Designing a minibinder against an iron-containing redox enzyme family protein

The target is an iron-containing redox enzyme family protein from an Actinomycetes bacterium, and the chain used here may be one domain of it. The site is mostly helical and mixes nonpolar side chains with small polar and acidic ones.

Target sequence: MDTTTLIETNRLLDHPFYRRWEEGKLEEGELSSYAAQYRYFEAQLPEFLTALSALVVDRDAQALVDANLADEVDGPETHLALFDRFARAVDAPDEALSPAMATLVNTYKEAIANKDSSFALGVLAGYEVQAAEVAATKGEGLAAHYGVTGEGLSFWNLHAEVEQDHAAWTLSASASCDTEQFIKGARASSSAWWGFLDEREALHAA

Starting binder, 72 residues: SDARKAYIQFWIDKNEDKVAALIAKKAENEEEMAASGSDEEVAELEEENEAITLMIELFQMAIKYLRKKLAE

Folding the sequences together gives this model.
């Protein structure tokens, strides 16, 4: 068994919802609702990274987590602010937290409450190792098929560029991790993200 | 800068050390499986080696990216 087998089981770009995104087949309300829900994840990420930094005892690894956090909040615009430009471009409504997004956010929160840094670094890595490719294909699809231009693409374009850094930082910070706990965490987050896309797809079918 | 390149190289070395340790552990587990008379022990070692293999690939991906950054 190899890395591609685990990632391919939860490779988000293979999910029907993201395939329809790339093919121009999403309805307008699907993008709006996706943006409203994804915002819950984006909004909680700085709190997660702050708490994760506190769990990572090795100072060199902690600095990598801190660099990730700094990218999210210390630039001329926060990544949440960039996301809100996308959300406005697709007319994202105010929506209550969905069951699948609640599960996803709680996966990150429970990783912190568990206080196992290997597991928590794994939770971060499960999405981050995919994030640059996801961002690139989502940005391309938005521009090609759904009329999103200019500042509405900034979140996705920036993340297509920087998320390889974040993945490398997270993996490097995990060099001293317990292997089984790290992989268990990565499976937990990648499965929760797949479940979010399942929810999006199920709502379309209803 | 020289400081930037030294920092990137520090992390390349850390990731390479992890990969080397994982490869050695995988080989040790394979020797234990070959010597074992317990089906349960073999199954546990196989499961550990599956996780180790995944870790090796992830860290090799990180090393490849960091080497690209170093060359810039």
């Amino acid at each position: 068994m190899d890395t591609t087998t685990l990632i391919e089981t939860n490779r988000l770009l293979d999910h029907p919802f993201y395939r329809r995104w790339e093919e121009g087949k999403l309805e307008e309300g699907e993008l709006s609702s996706y943006a409203a829900q994804y915002r819950y994840f984006e909004a909680q990420l700085p709190e997660f990274l702050t708490a994760l930094s506190a769990l990572v005892v090795d100072r060199d690894a902690q600095a990598l987590v801190d660099a990730n956090l700094a990218d999210e909040v210390d630039g001329p615009e926060t990544h949440l602010a960039l996301f809100d430009r996308f959300a406005r471009a697709v007319d994202a409504p105010d929506e209550a937290l969905s069951p699948a997004m609640a599960t996803l956010v709680n996966t990150y929160k429970e990783a912190i409450a568990n206080k196992d840094s290997s597991f928590a670094l794994g939770v971060l890595a499960g999405y981050e190792v995919q994030a640059a490719e996801v961002a690139a294909t989502k940005g391309e699809g938005l521009a090609a098929h759904y009329g999103v231009t200019g500042e509405g693409l900034s979140f996705w374009n920036l993340h297509a560029e920087v998320e390889q850094d974040h993945a490398a930082w997270t993996l490097s910070a995990s060099a001293s991790c317990d292997t089984e706990q790290f992989i268990k965490g990565a499976r937990a987050s990648s499965s929760a993200w797949w479940g979010f896309l399942d929810e999006r797809e199920a709502l379309h079918a209803a | 800068s020289d400081a930037r390149k030294a920092y990137i190289q520090f992390w390349i070395d850390k990731n390479e050390d992890k990969v080397a340790a994982l490869i050695a552990k995988k080989a040790e587990n394979e020797e234990e499986m070959a010597a074992s008379g317990s089906d349960e022990e073999v199954a546990e070692l196989e499961e550990e080696n599956e996780a180790i293999t995944l870790m090796i690939e992830l860290f090799q991906m990180a090393i490849k990216y960091l080497r690209k950054k170093l060359a810039e």

Every verdict on binding here comes from a prediction, and the structures, too, are computed rather than measured.

At the start, the binder's first helix touches the target through Phe10, Trp11, Asn15 and Lys18, and its second through Leu54, Met55, Leu58, Phe59, Ala62 and Tyr65. Each mutant makes one swap in the best design so far and is compared with that design.

1. Q: With glycine in place of Ala62, is binding stronger or weaker? A: Far weaker, by prediction. Ala62, on the binder's second helix, rests against the target's Leu171, and with glycine the binder has no reliable placement. Glycine removes the methyl group and tends to loosen helices, and either effect could be responsible.

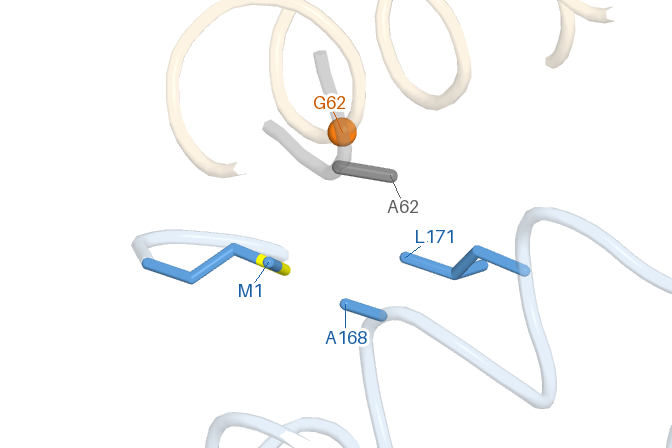
Glycine (orange) in place of the binder's Ala62 (gray), with the target's Met1, Ala168 and Leu171 in blue. Dashes in these pictures mark polar contacts in a single prediction; the text counts only contacts that most of the models share.

2. Q: Does aspartate in place of Glu48 weaken or strengthen the binder's grip? A: Neither; the predicted grip is essentially unchanged. The swap shortens a second-helix side chain while keeping its negative charge, and neither version makes lasting contact with the target. It is not kept.

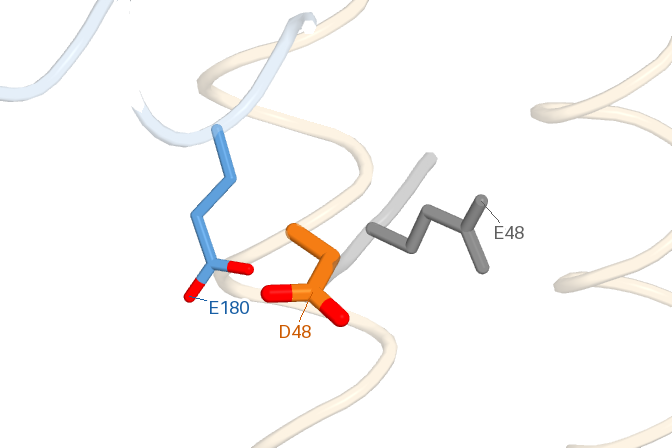
Aspartate in place of Glu48, with the target's Glu180.

3. Q: Is binding diminished with valine in place of Thr53? A: No, it is predicted to stay about level. Valine trades a hydroxyl for a methyl on the second helix, but neither residue steadily engages the target. Threonine stays.

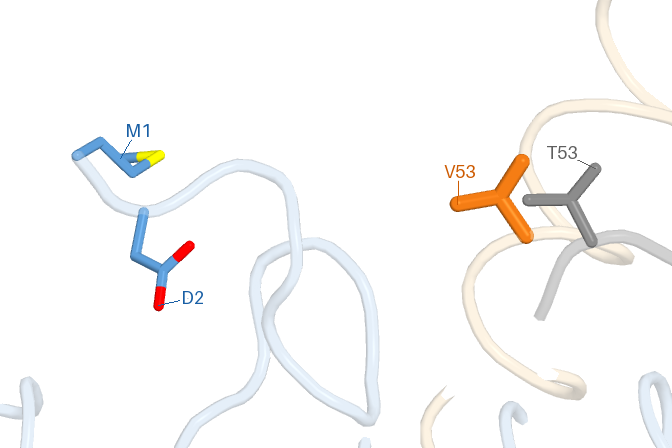
Valine in place of Thr53, with the target's Met1 and Asp2.

4. Q: Which word fits binding with arginine in place of Lys69, stronger or weaker? A: Neither; it is modelled as about equal. Lys69, near the binder's end, only grazes the target's Asp165, whereas arginine forms a salt bridge with it. Competition from water may explain why the bridge adds so little, and the swap is dropped.

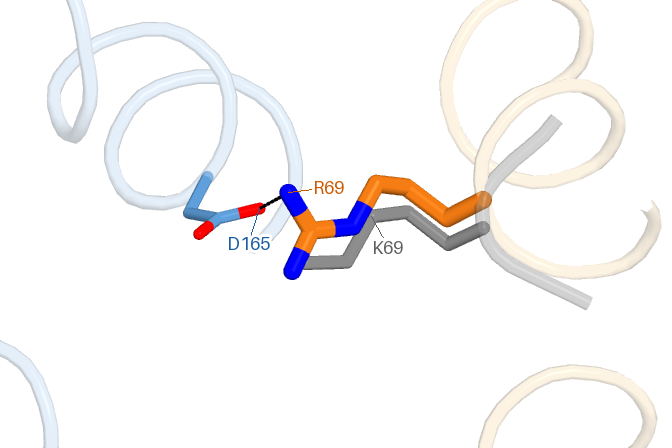
Arginine in place of Lys69, with the target's Asp165.

5. Q: Does glutamine in place of Glu50 loosen or tighten the hold? A: Neither; the computed hold is much the same. Glu50, on the second helix, has no stable partner on the target, and the neutral amide merely brushes the target's Thr5. The starting design stands.

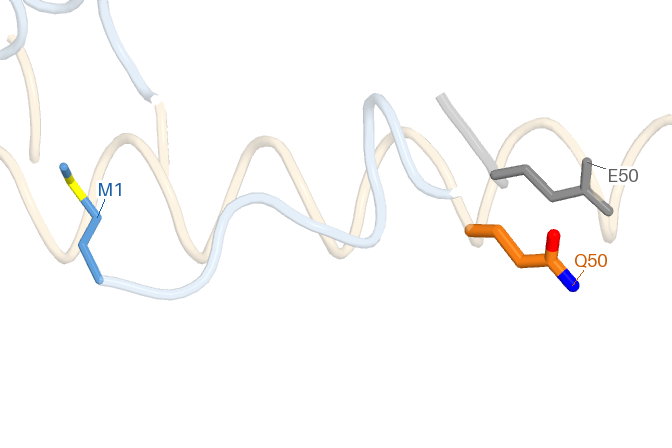
Glutamine in place of Glu50, with the target's Met1.

6. Q: Is binding diminished with lysine in place of Met55? A: Yes, greatly, in the prediction. Met55 lies against the target's Thr179, Phe182 and Ile183. The mutant docks differently, with lysine against the target's Trp169 and salt-bridged to its Asp165. The original, largely nonpolar patch probably accommodates a charge poorly.

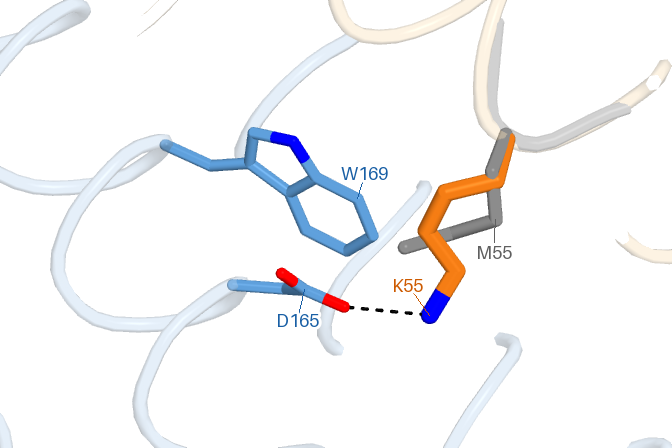
Lysine in place of Met55, with the target's Asp165 and Trp169 and the old binder laid onto the new pose.

7. Q: With glutamine in place of Met61, is binding stronger or weaker? A: Neither; the prediction is about equal. In this design Met61, on the second helix, has no consistent target contact, and the more polar glutamine just reaches the target's Thr4. Methionine stays.

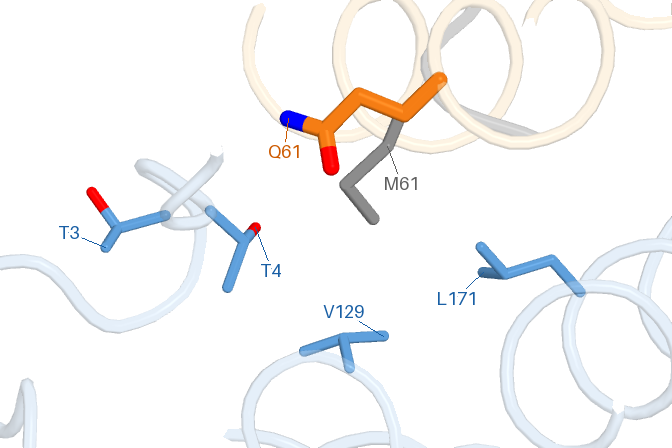
Glutamine in place of Met61, with the target's Thr3, Thr4, Val129 and Leu171.

8. Q: Does aspartate in place of Glu50 weaken or strengthen the grip? A: Neither; the modelled grip hardly changes. The shorter acid skims the target's Thr3, where glutamate has no regular partner, and the binder's Leu54 loses its contact with the target's Leu6. The swap is set aside.

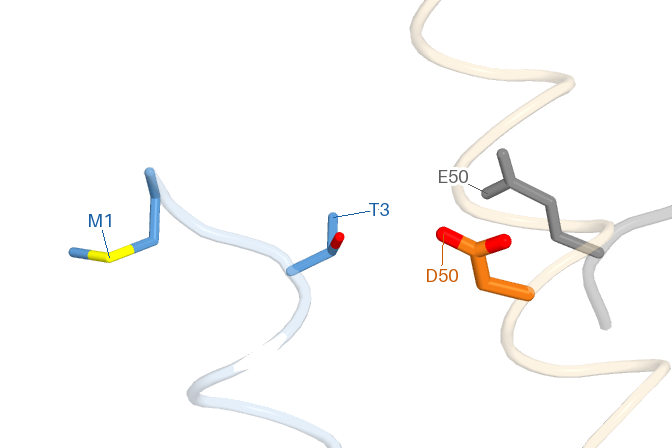
Aspartate in place of Glu50, with the target's Met1 and Thr3.

9. Q: Is binding diminished with threonine in place of Phe10? A: Yes, predicted binding falls sharply. The first-helix ring lies against the target's Asp60, and the mutant cannot be placed with confidence. Threonine covers less surface and is less suited to helices, which may unsettle this side of the interface.

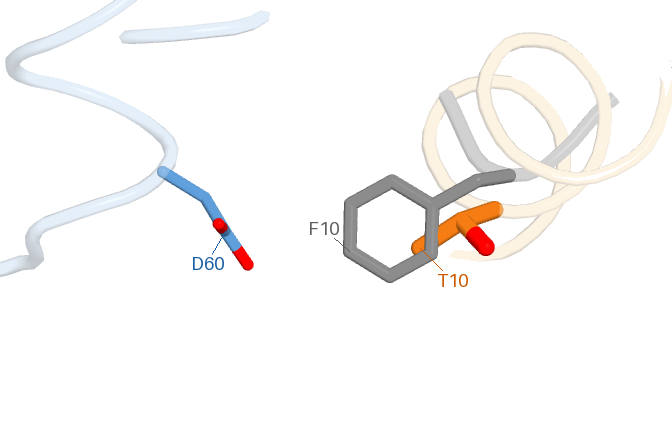
Threonine in place of Phe10, with the target's Asp60.

10. Q: Which word fits binding with histidine in place of Met55, stronger or weaker? A: Far stronger, by prediction. Like methionine, histidine sits against the target's Thr179 and Phe182, but it also hydrogen-bonds to the target's Ser174 and Thr179. Elsewhere, the binder's Lys14 gains a salt bridge to the target's Asp60, and its Glu48 and Ala51 meet the target's Glu180. The binder's Lys18 loses a hydrogen bond to the backbone of the target's Cys177, and its Phe59 leaves the target's Leu171. A usually neutral ring plausibly satisfies the patch's hydroxyls without bringing in a charge as lysine does. This mutant becomes the best design so far.

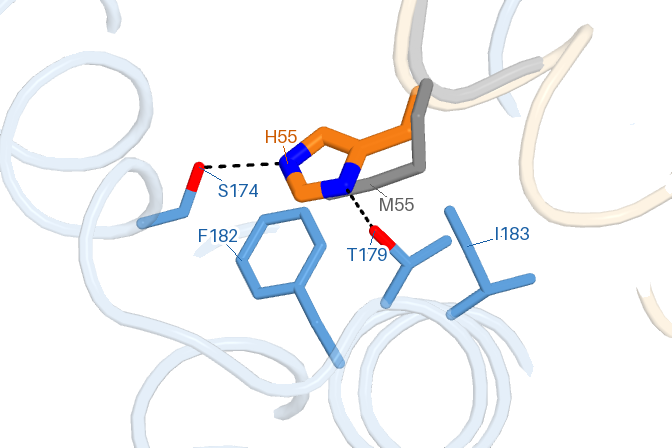
Histidine in place of Met55, with the target's Ser174, Thr179, Phe182 and Ile183.

11. Q: Does aspartate in place of Glu47 loosen or tighten the hold? A: It loosens the predicted hold considerably. Glu47, on the second helix, only grazes the target's Glu180, and aspartate makes no lasting contact. The binder shifts, parting its Lys14, Ala51 and His55 from their salt bridge or packing with the target's Asp60, Glu180 and Ser174, respectively. The local contacts do not explain so large an effect.

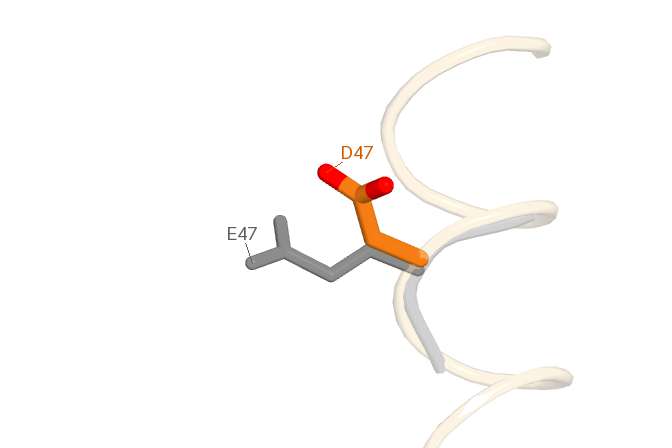
Aspartate in place of Glu47, with the old binder laid onto the new pose.

12. Q: Is binding diminished with alanine in place of Glu48? A: No; it is predicted to be enhanced. Glu48 now presses against the target's Glu180, bringing two negative charges together, while alanine scarcely reaches it. Relief of that repulsion is the likely reason, and the earlier aspartate, which keeps the charge, brings no gain in the starting design. This mutant, with His55 and Ala48, becomes the best design so far.

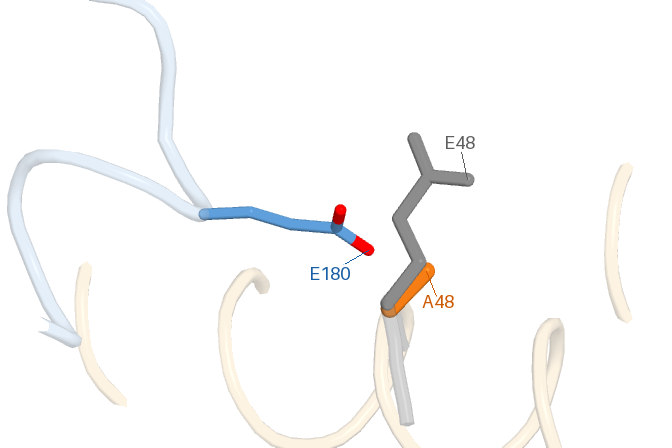
Alanine in place of Glu48, with the target's Glu180.

13. Q: With tyrosine in place of Glu47, is binding stronger or weaker? A: Neither; it is computed to be about equal. Tyrosine turns a glancing touch with the target's Glu180 into proper packing. Since tyrosine is tolerated and aspartate is not, negative charge does not seem to be what this position needs. Glutamate stays.

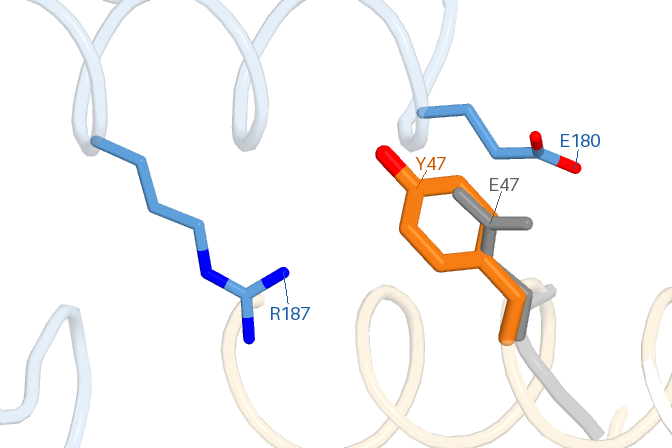
Tyrosine in place of Glu47, with the target's Glu180 and Arg187.

14. Q: Does isoleucine in place of Glu57 weaken or strengthen the grip? A: It greatly weakens the modelled grip. Glu57, on the second helix, lightly touches the target's Met1 and Leu6, while nonpolar isoleucine finds no steady partner. The binder shifts, pulling its Ala51 off the target's Glu180 and Ile183, and its Leu54 off that same Ile183.

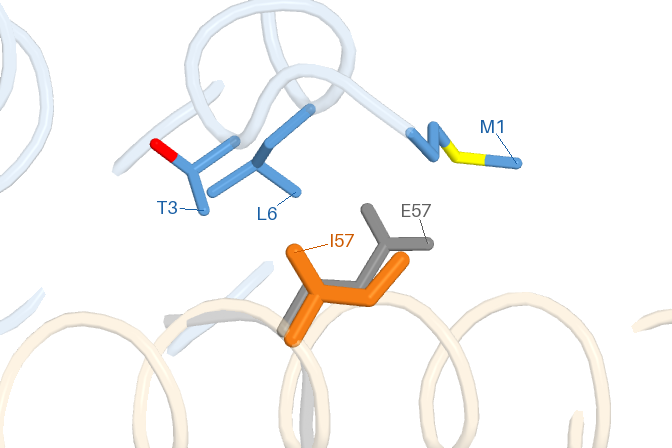
Isoleucine in place of Glu57, with the target's Met1, Thr3 and Leu6.

15. Q: Is binding diminished with histidine in place of Tyr65? A: No, it is expected to be about the same. Tyrosine lies across the target's Gln164, Ala167 and Ala168. The smaller ring gives up Ala167 but hydrogen-bonds to the target's Asp165, and the binder's Ala62 picks up Ala168. Gains and losses appear to balance, and tyrosine stays.

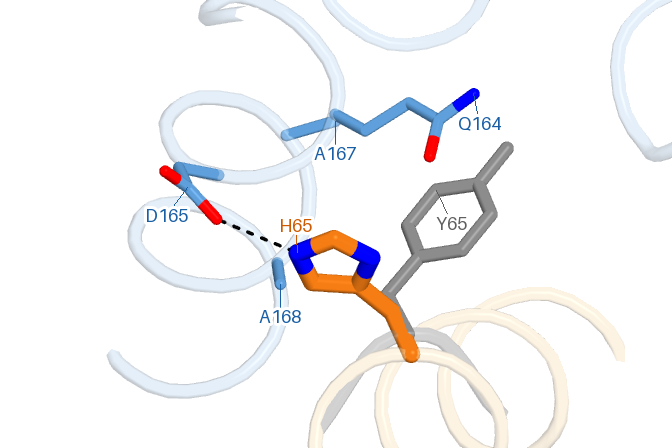
Histidine in place of Tyr65, with the target's Gln164, Asp165, Ala167 and Ala168.

16. Q: Which word fits binding with arginine in place of Glu57, stronger or weaker? A: Much weaker, by prediction. The swap reverses the charge and gives up the faint contacts with the target's Met1 and Leu6. The binder adopts another pose, in which arginine has no stable target contact.

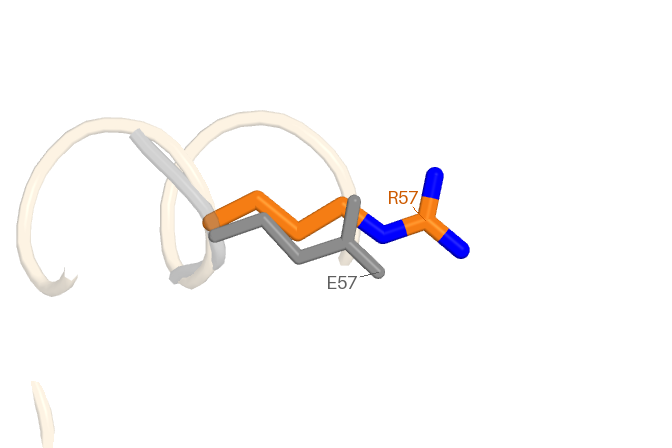
Arginine in place of Glu57, with the old binder laid onto the new pose.

17. Q: Does tryptophan in place of Glu57 loosen or tighten the hold? A: It loosens the computed hold severely. The binder docks differently, and the bulky ring makes no lasting contact. Isoleucine, arginine and tryptophan all remove a negative charge near the target's amino terminus, so that charge may help orient the binder, though glutamate's sparse contacts do not establish this.

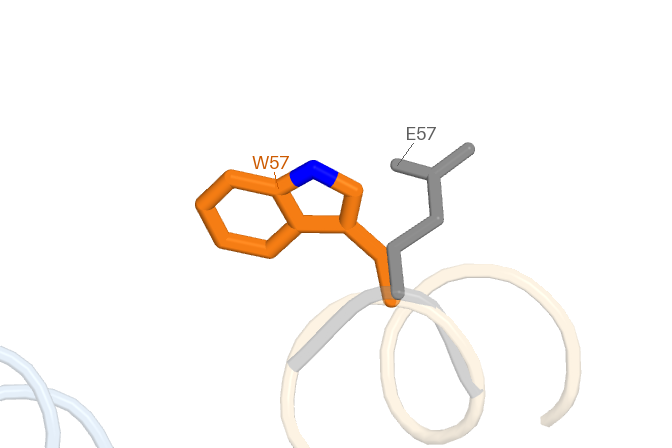
Tryptophan in place of Glu57, with the old binder laid onto the new pose.

18. Q: Is binding diminished with valine in place of Lys14? A: Yes, the predicted loss is large. In the best design so far, this first-helix lysine leans on the target's Ala175. Valine makes no steady contact, and the binder takes a different pose. A short, branched side chain may lack the reach or charge useful here, so lysine stays.

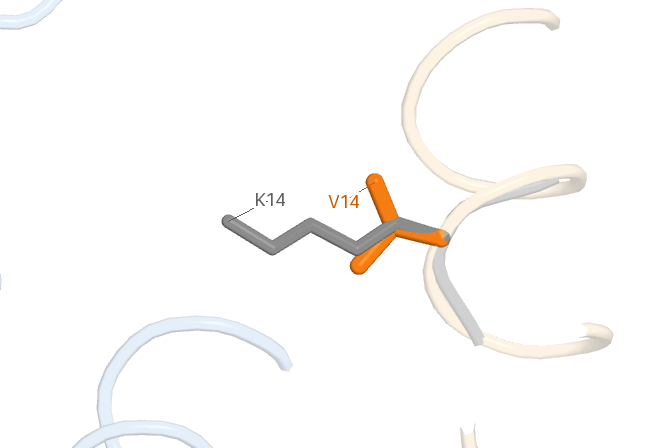
Valine in place of Lys14, with the old binder laid onto the new pose.

The best design overall carries histidine in place of Met55 and alanine in place of Glu48. It is predicted to bind far better than the start, and its interface is modelled with confidence.

Final sequence: SDARKAYIQFWIDKNEDKVAALIAKKAENEEEMAASGSDEEVAELEEANEAITLHIELFQMAIKYLRKKLAE

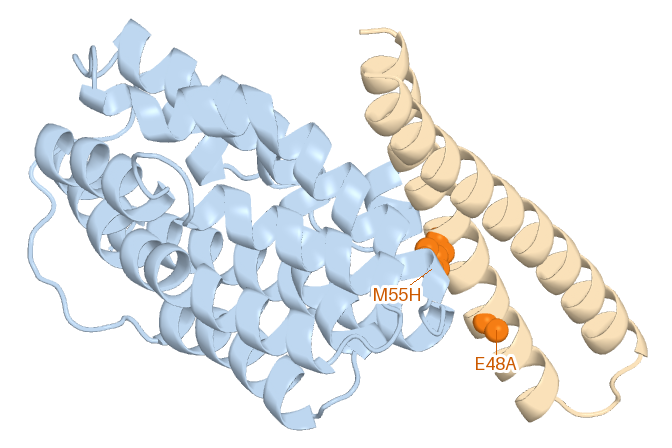
The whole final complex, with the target pale blue, the binder pale orange and the binder's Ala48 and His55 side chains as orange spheres.

What does this target want from a binder? The predictions favor a side chain at binder position 55 that both packs and hydrogen-bonds, as histidine does among the target's Ser174, Thr179, Phe182 and Ile183. At position 48, facing the target's Glu180, they favor small, uncharged alanine. They also favor keeping the ring of Phe10 against the target's Asp60, the long chain of Lys14 on its Ala175 and the methyl of Ala62 on its Leu171. Position 65 accepts tyrosine or histidine. Nonpolar packing by the binder's Trp11, Leu54, Leu58 and Phe59, and a hydrogen bond from its Asn15 to the target's Ser172, also form part of the modelled interface, though no swap tests them.

The predictions argue against threonine at binder position 10, valine at 14, aspartate at 47, lysine at 55 and glycine at 62. They also favor leaving glutamate at 57, however lightly it touches the target.